# Mutating a helical minibinder against a bacterial DUF2004 domain-containing protein

Target sequence: MVSNADEIAKREKAARAAIRHAFGTEEDEFGATLFVSHHIDEIDANYWQAHLGSNKPEPVQILDLLELRSHWGDDGDDGIEVFDFTLPDSVTDYVLSVRFDEAGEVEDISMES

Starting binder, 69 residues: NEIRKELEKRIEHPEKLLYVKLQSLDRRYKRLMKKTGENLENELEEEKAIAIARYEIEVRALEELIAAV

The predicted pose of the binder on its target:
């Protein structure tokens, strides 16, 4: 039996890869693309300097800064359907949510509040 | 006029954030109603109305700037 921890680690890796792949595409208008553009505009340059060593972050730097905040499931069985990512130090209440389908593939990437 | 075009582009951001908020509310209340069996449609619509009102205030300020140009 595959452990839940092994599946969670696999899905976190897949979610991060999916986020990076989706960024900048038309299909990702309300996902990673909006998450990055919003936070570049709204977060103080001092935050970026402290976390990235630059007061003008590149999008990939912001994506690399994402932390997994939580993972959960709609049916409450195993908690591996949705993975919520956000930025360190609670600088935002927004999350970037990655949802998996029943086959274990990424189905949706969306900015959530 | 170039100032007007810049202000009109600024309206796109609040529109996208409103979409995100409304979709997040829909998903959150769907999850709550599934978990509890309660009908929370009135609460959902109240939260949507608050989000829309905030959006309208923000956009109205931008529209007033556009009208002054």
């Amino acid at each position: 039996m595959v452990s839940n921890a092994d599946e969670i680690a696999k899905r976190e890796k897949a979610a991060r890869a999916a986020i990076r792949h989706a960024f900048g595409t038309e299909e990702d208008e309300f996902g990673a693309t909006l998450f990055v553009s919003h936070h570049i505009d709204e977060i103080d340059a001092n935050y970026w300097q402290a976390h990235l060593g630059s007061n003008k972050p590149e999008p990939v730097q912001i994506l690399d800064l994402l932390e997994l905040r939580s993972h959960w499931g709609d049916d409450g069985d195993d908690g591996i359907e949705v993975f919520d990512f956000t930025l360190p130090d609670s600088v935002t209440d927004y999350v970037l949510s990655v949802r998996f389908d029943e086959a274990g593939e990424v189905e949706d990437i969306s900015m959530e509040s | 006029n170039e100032i007007r075009k810049e202000l009109e582009k600024r309206i796109e951001h609040p529109e996208k954030l409103l979409y995100v908020k409304l979709q997040s509310l829909d998903r959150r209340y769907k999850r709550l109603m599934k978990k509890t069996g309660e009908n929370l449609e009135n609460e959902l619509e109240e939260e949507k109305a608050i989000a829309i009102a905030r959006y309208e205030i923000e956009v109205r300020a931008l529209e007033e700037l556009i009208a002054a140009v």

The site on the target includes a loop carrying E29 and F30, a helical stretch with L34, S37 and H38, and a strand running from S110 through M111 to E112, followed by the terminal S113. Target Y94 and W72 also border the site. The binder lays its first helix across this surface, from H13 to R31.

Nothing here is measured in a lab: the structures are predicted, and each effect is judged from the computed interface. Every variant is made from, and compared with, the best design so far, called the reference.

## The target helix and the F30 loop

The first variant combines L17I and Y19H. Binder L17 rests against target H38, and binder Y19 against target F30. Note on this pair: it improves predicted affinity for the target.

I17 reaches target L34 and M111 as well as H38, while H19 stays on F30. Binder V20 and S24 gain contact with target Y94 and S113 respectively, and binder R27 loses a salt bridge to target D108. Isoleucine's branching may suit this largely nonpolar patch, though either mutation could be responsible. Both are carried forward.

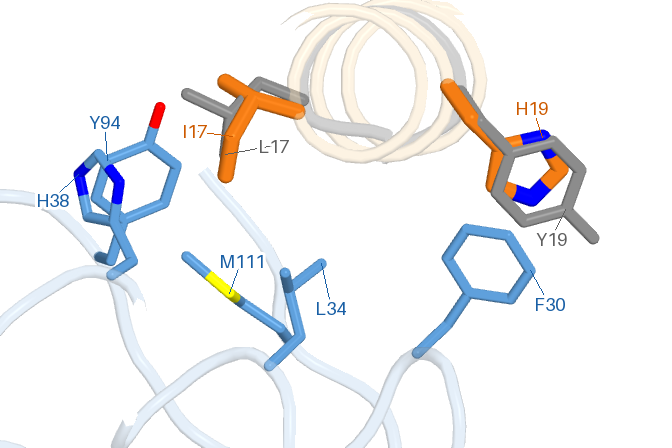
L17I and Y19H near target F30, L34, H38 and M111, with old side chains gray, new ones orange and target residues blue. These views use one predicted model apiece and draw its polar contacts as dashes; the text follows the consensus of the predictions, so the two can differ.

Next come H13Y and I17H. Binder H13 lies against target H38 and hydrogen-bonds to it, and I17 sits among target L34, H38 and M111. The pair seems to diminish predicted affinity greatly. The binder can no longer be placed reliably. A polar ring at 17 may fit the patch poorly, or tyrosine may be too bulky at 13.

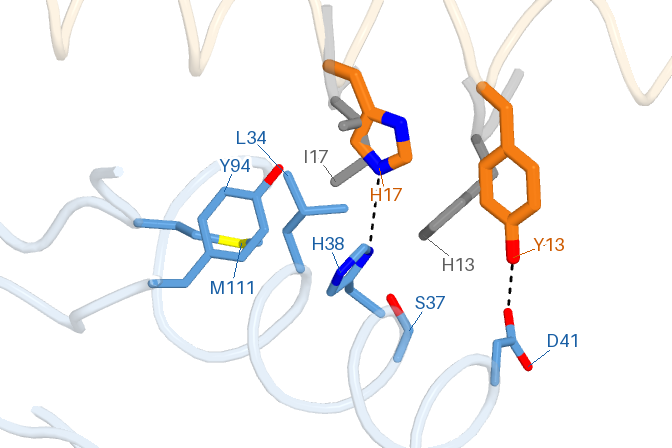
H13Y and I17H with target L34, H38 and M111.

I17V and H19M shorten the side chain on that same patch and replace the ring touching target F30. Modelled binding under these mutations is severely impaired, and no dependable pose emerges. Valine may be too short to span the patch, and flexible methionine may be a poor substitute for a ring, but the two effects cannot be separated.

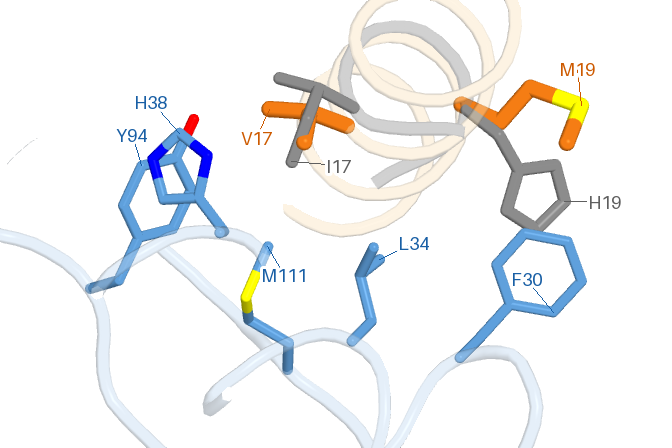
I17V and H19M with target F30, L34, H38 and M111.

H13K replaces the partner of target H38, and K21Q changes a lysine that only grazes target Y94 and S113. For this pair, predicted binding is about steady. K13 trades H38 for hydrogen bonds to target S37 and a salt bridge to target D41, while Q21 hydrogen-bonds to Y94. The new polar contacts plausibly offset the lost ones. The reference stays unchanged.

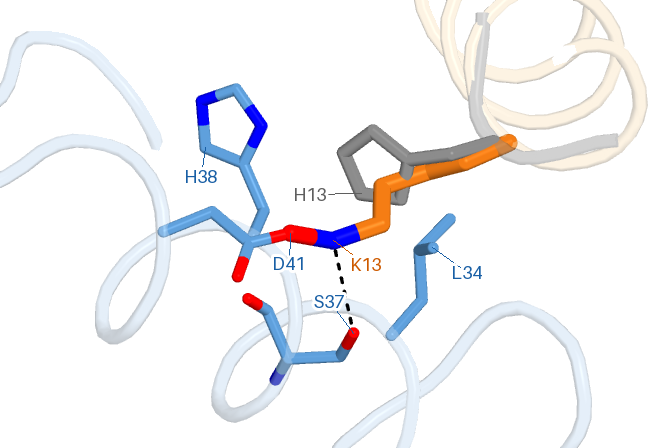
H13K with target L34, S37, H38 and D41.

K16G comes with K21R. Binder K16 lies along target E29, F30 and L34 and pairs its charge with E29, whereas K21 is peripheral. Note on these mutations: they sharply weaken computed affinity.

G16 hardly reaches F30 and L34. Hydrogen bonds form from R21 to target Y94 and from binder H13 to target D41, but binder V20, S24 and R27 each lose some packing. Removing the long side chain at 16 is the likelier cause, especially as glycine also tends to destabilize helices.

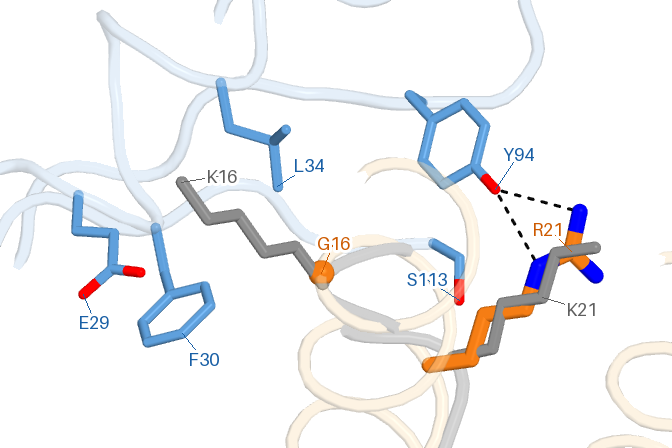
K16G and K21R with target E29, F30, L34 and Y94.

K16M changes the same lysine, and R27K replaces an arginine that hydrogen-bonds to target S110 and both touches and salt-bridges target E112. Together they seem to leave predicted affinity intact. M16 covers target E29, F30 and L34 without a salt bridge, and K27 keeps only the charge pair with E112. This suggests that length and packing matter more than charge at 16. The variant is not adopted.

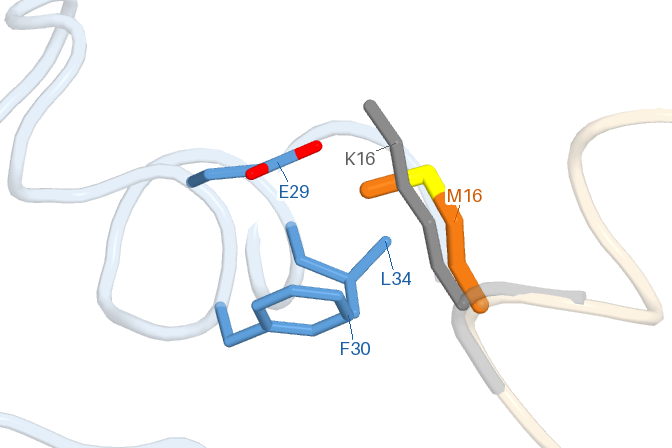
K16M with target E29, F30 and L34.

## The terminal strand and its surroundings

V20G and K34G remove two binder side chains. V20 nestles against target Y94, M111 and E112, while K34 just brushes target D75. Predicted binding under this pair is strongly impaired, with no trustworthy placement of the binder. Losing the central valine probably leaves a gap, and two glycines may also loosen the helix.

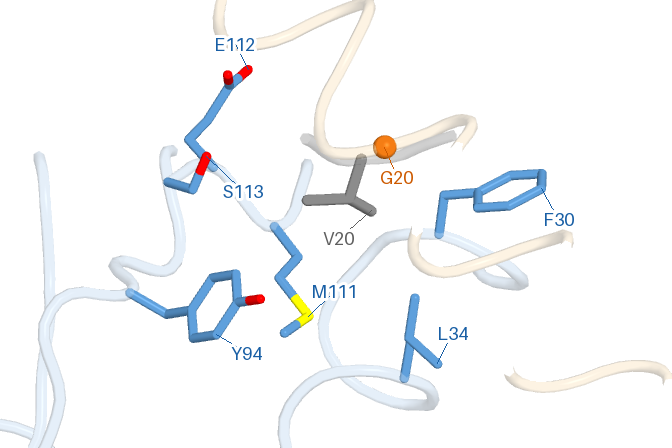
V20G, laid onto the reference pose, near target Y94, M111 and E112.

H19E and V20R put charges where the binder meets target F30 and the Y94, M111 and E112 cluster. For this variant, computed binding is far lower. The pose is too uncertain to read contacts from. Arginine may not fit the space that valine occupies, and glutamate may be unwelcome beside target F30 and the acidic E29.

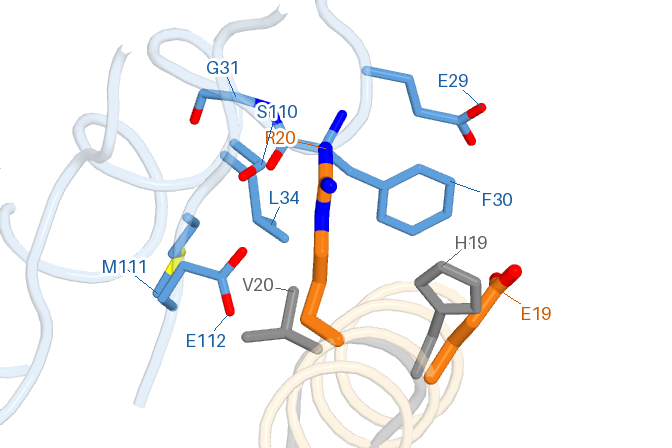
H19E and V20R, laid onto the reference pose, near target E29, F30, M111 and E112.

H13N and R28Y alter two hydrogen-bonding residues: binder H13 engages target H38, and R28 the backbone of target S113. Note on the pair: it weakens predicted affinity. N13 only skims target L34, H38 and D41, and Y28 finds no lasting partner. Unlike lysine at 13, neither replacement supplies a new bond, which may explain the decline.

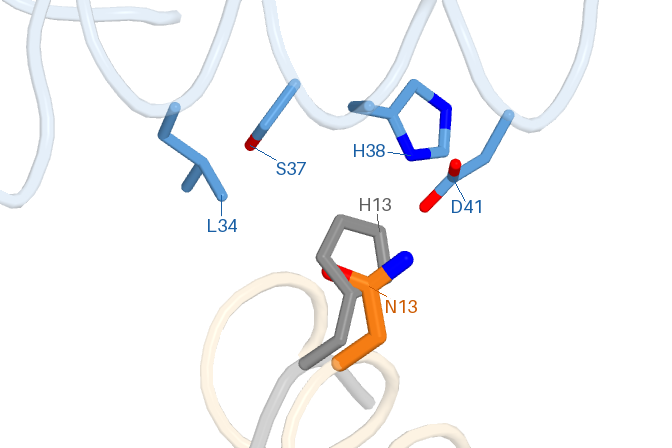
H13N with target L34, S37, H38 and D41.

H19Y restores the starting residue against target F30. It comes with S24T, at a serine that touches and hydrogen-bonds to both target E112 and S113. The combination seems to diminish modelled affinity.

Y19 still meets F30, and T24 holds S113 but loses E112. Binder V20 leaves target Y94, and binder R27 gives up packing against E112 while regaining its bridge to target D108. Threonine's extra methyl may nudge the helix off the strand, although tyrosine could contribute.

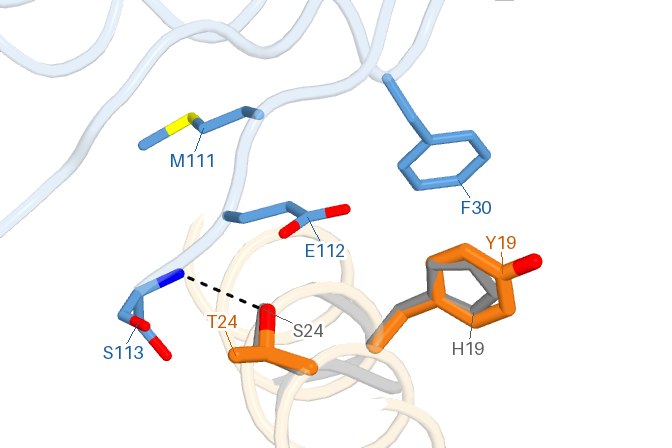
H19Y and S24T with target F30, E112 and S113.

S24H and R31W introduce rings at that serine and at the arginine resting on target W72. Binding under these mutations is predicted to be heavily impaired, and the binder finds no convincing position. Crowding at 24 would agree with the threonine result, but the tryptophan may share the blame.

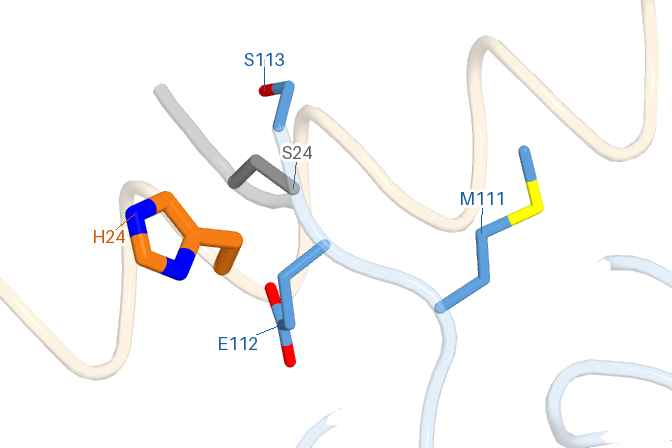
S24H with target M111, E112 and S113.

## Around target E112 and W72

R27K, at the arginine engaging target S110 and E112, now comes with N42E and A51I. Binder N42 and A51 lie in the second helix and have no regular contact with the target. For this trio, predicted binding is higher.

K27 retains only the E112 salt bridge, and binder E42 and I51 remain off the interface, so the contacts do not explain the gain. Since R27K made little difference alongside K16M, an effect on the binder's own fold is possible. All three mutations enter the reference.

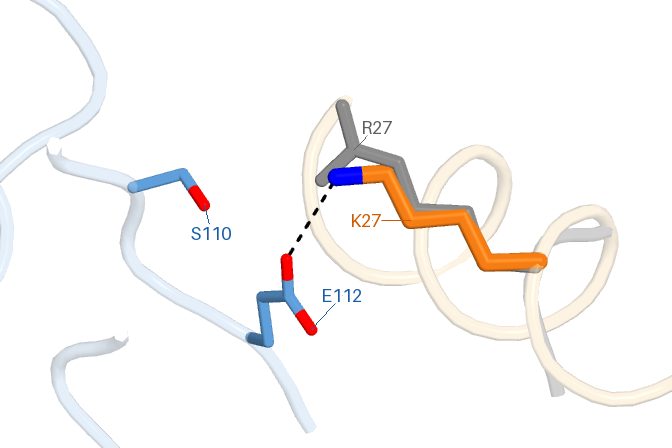
R27K with target S110 and E112.

K27E reverses the charge facing target E112. R31K replaces an arginine that, in this reference, leans on target W72 and salt-bridges target D74. Note on this variant: it weakens expected affinity. Neither new residue holds a stable contact, and the binder adopts a different pose. Repulsion from E112 is a plausible cause, as is losing arginine's flat guanidinium group beside the tryptophan.

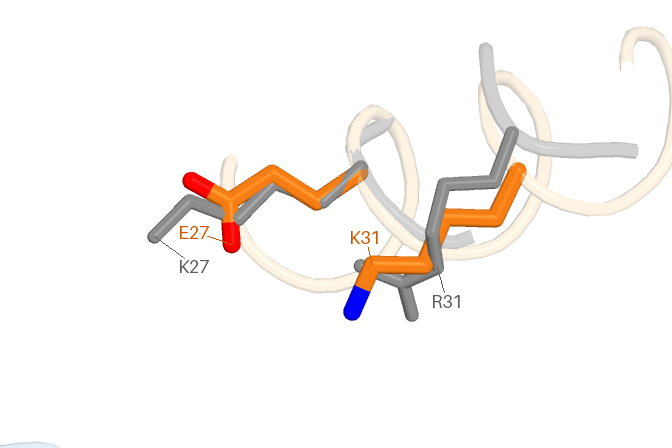
K27E and R31K, with the old binder laid onto the new pose and no target residue close enough to draw.

K27R and R28K swap neighboring basic residues, which engage target E112 and the S113 backbone respectively. The swap seems to diminish computed affinity. R27 bridges target D108 and E112 and hydrogen-bonds to target S110, yet K28 disengages and binder V20 loses target Y94. The added bonds at 27 apparently fail to make up for those losses.

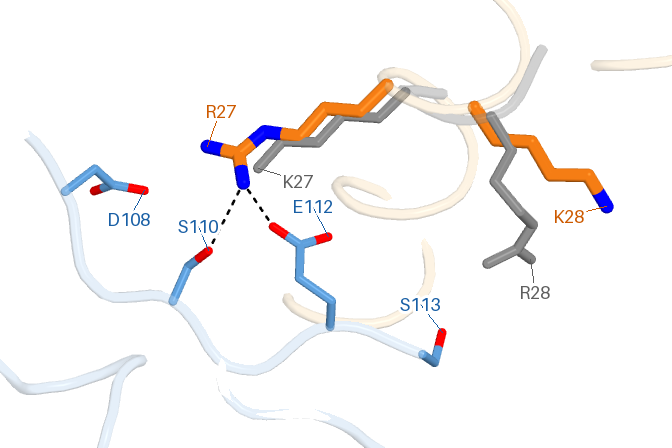
K27R and R28K with target D108, S110, E112 and S113.

## Along the binder's first helix

H13R changes the residue on target H38, and S24A removes the hydroxyl from a serine that touches target E112 and bonds to the S113 backbone. Modelled binding under this pair is greatly impaired.

R13 spreads over target L34, S37, H38 and D41 and forms a salt bridge with D41. A24 merely touches S113, however, while binder R28 loses its bond to S113 and binder R31 leaves target W72. Because the losses cluster at that end, the missing hydroxyl is a reasonable suspect, though R13 could also shift the helix.

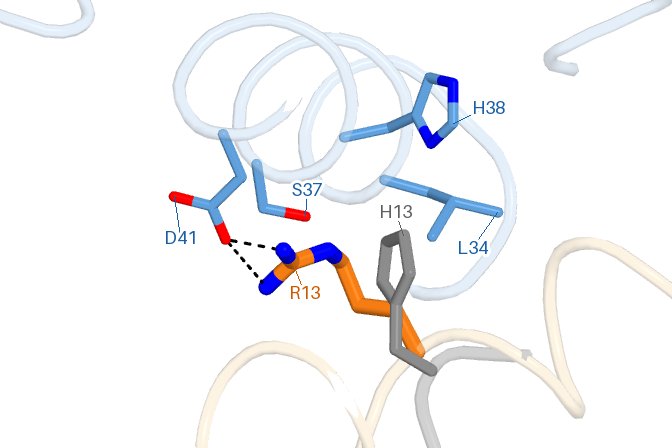
H13R with target L34, S37, H38 and D41.

I17T and R31H alter the residue set among target L34, H38 and M111 and the one engaging target W72 and D74. For these mutations, predicted binding is much lower. T17 makes only glancing contact with target H38 and Y94, as does H31 with target W72, G73 and D74, although binder S24 gains a hydrogen bond to target E112. Both replacements are probably too short, and threonine is also more polar than isoleucine.

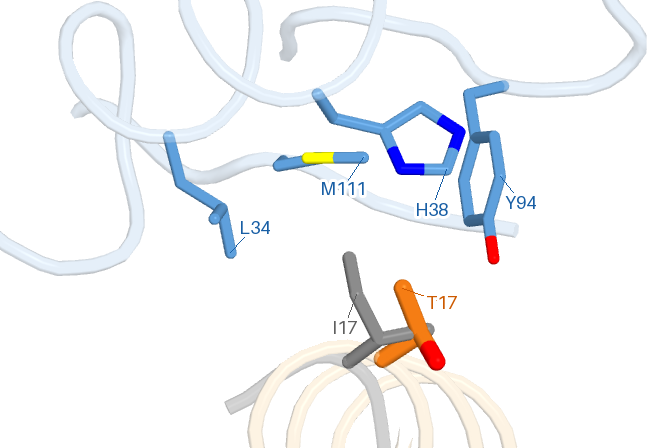
I17T with target L34, H38, Y94 and M111.

K5E and P14V change two residues of the first helix that have no persistent contact with the target. Note on the pair: it improves predicted affinity. Neither E5 nor V14 engages the target, so their contacts offer no explanation. Proline lacks the backbone NH needed for regular helical hydrogen bonding, and replacing it may steady the turn between binder H13 and I17, but its effect is not isolated from K5E. Both are kept.

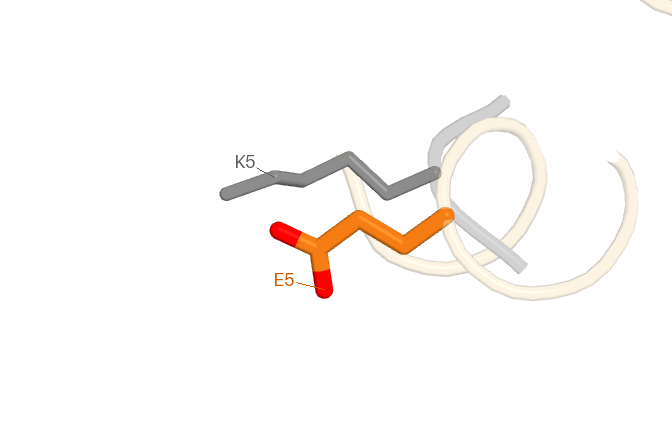
K5E, with no target residue close enough to draw.

## The interface as a whole

This last variant is the best overall, carrying K5E, P14V, L17I, Y19H, R27K, N42E and A51I. It is predicted to bind far better than the start. Its interface is confidently modelled and includes a salt bridge from binder R10 to target E42.

Final binder: NEIREELEKRIEHVEKILHVKLQSLDKRYKRLMKKTGENLEEELEEEKAIIIARYEIEVRALEELIAAV

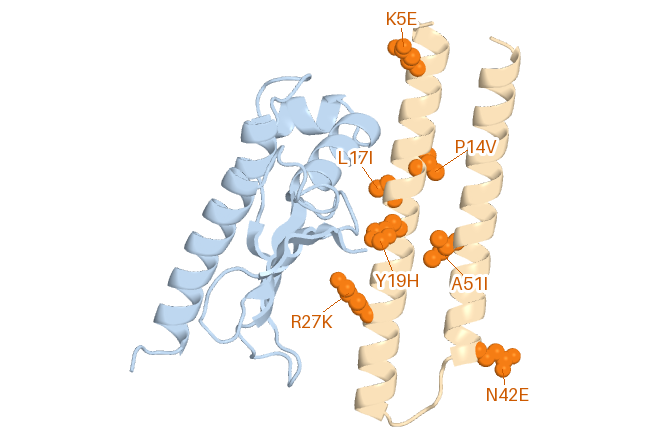
The whole final complex, with the target pale blue, the binder pale orange and side chains that differ from the start as orange spheres.

The predictions favor a helix with a closely fitted nonpolar center: isoleucine at binder position 17 against target L34, H38 and M111, and valine at 20 against target Y94, M111 and E112. Around target F30 they favor histidine at 19 and a long side chain at 16, either lysine or methionine. Position 13 does well with histidine on target H38, and lysine appears tolerated.

Toward the target's terminal strand, the preferred binder residues are a small, hydrogen-bonding serine at 24, a positive charge at 27 for target E112, and arginine at 31 for target W72. Arginine at 28 is also worth retaining, although it is not among the final contacts.

Variants fare worse in the predictions when they include glycine at 16 or 20, shorter or polar residues at 17, bulk at 20 or 24, or acidic residues at 19 or 27. Additional contacts alone do not ensure a better design, and mutations away from the interface can help. Since every variant changes more than one residue, these preferences for individual positions remain inferences.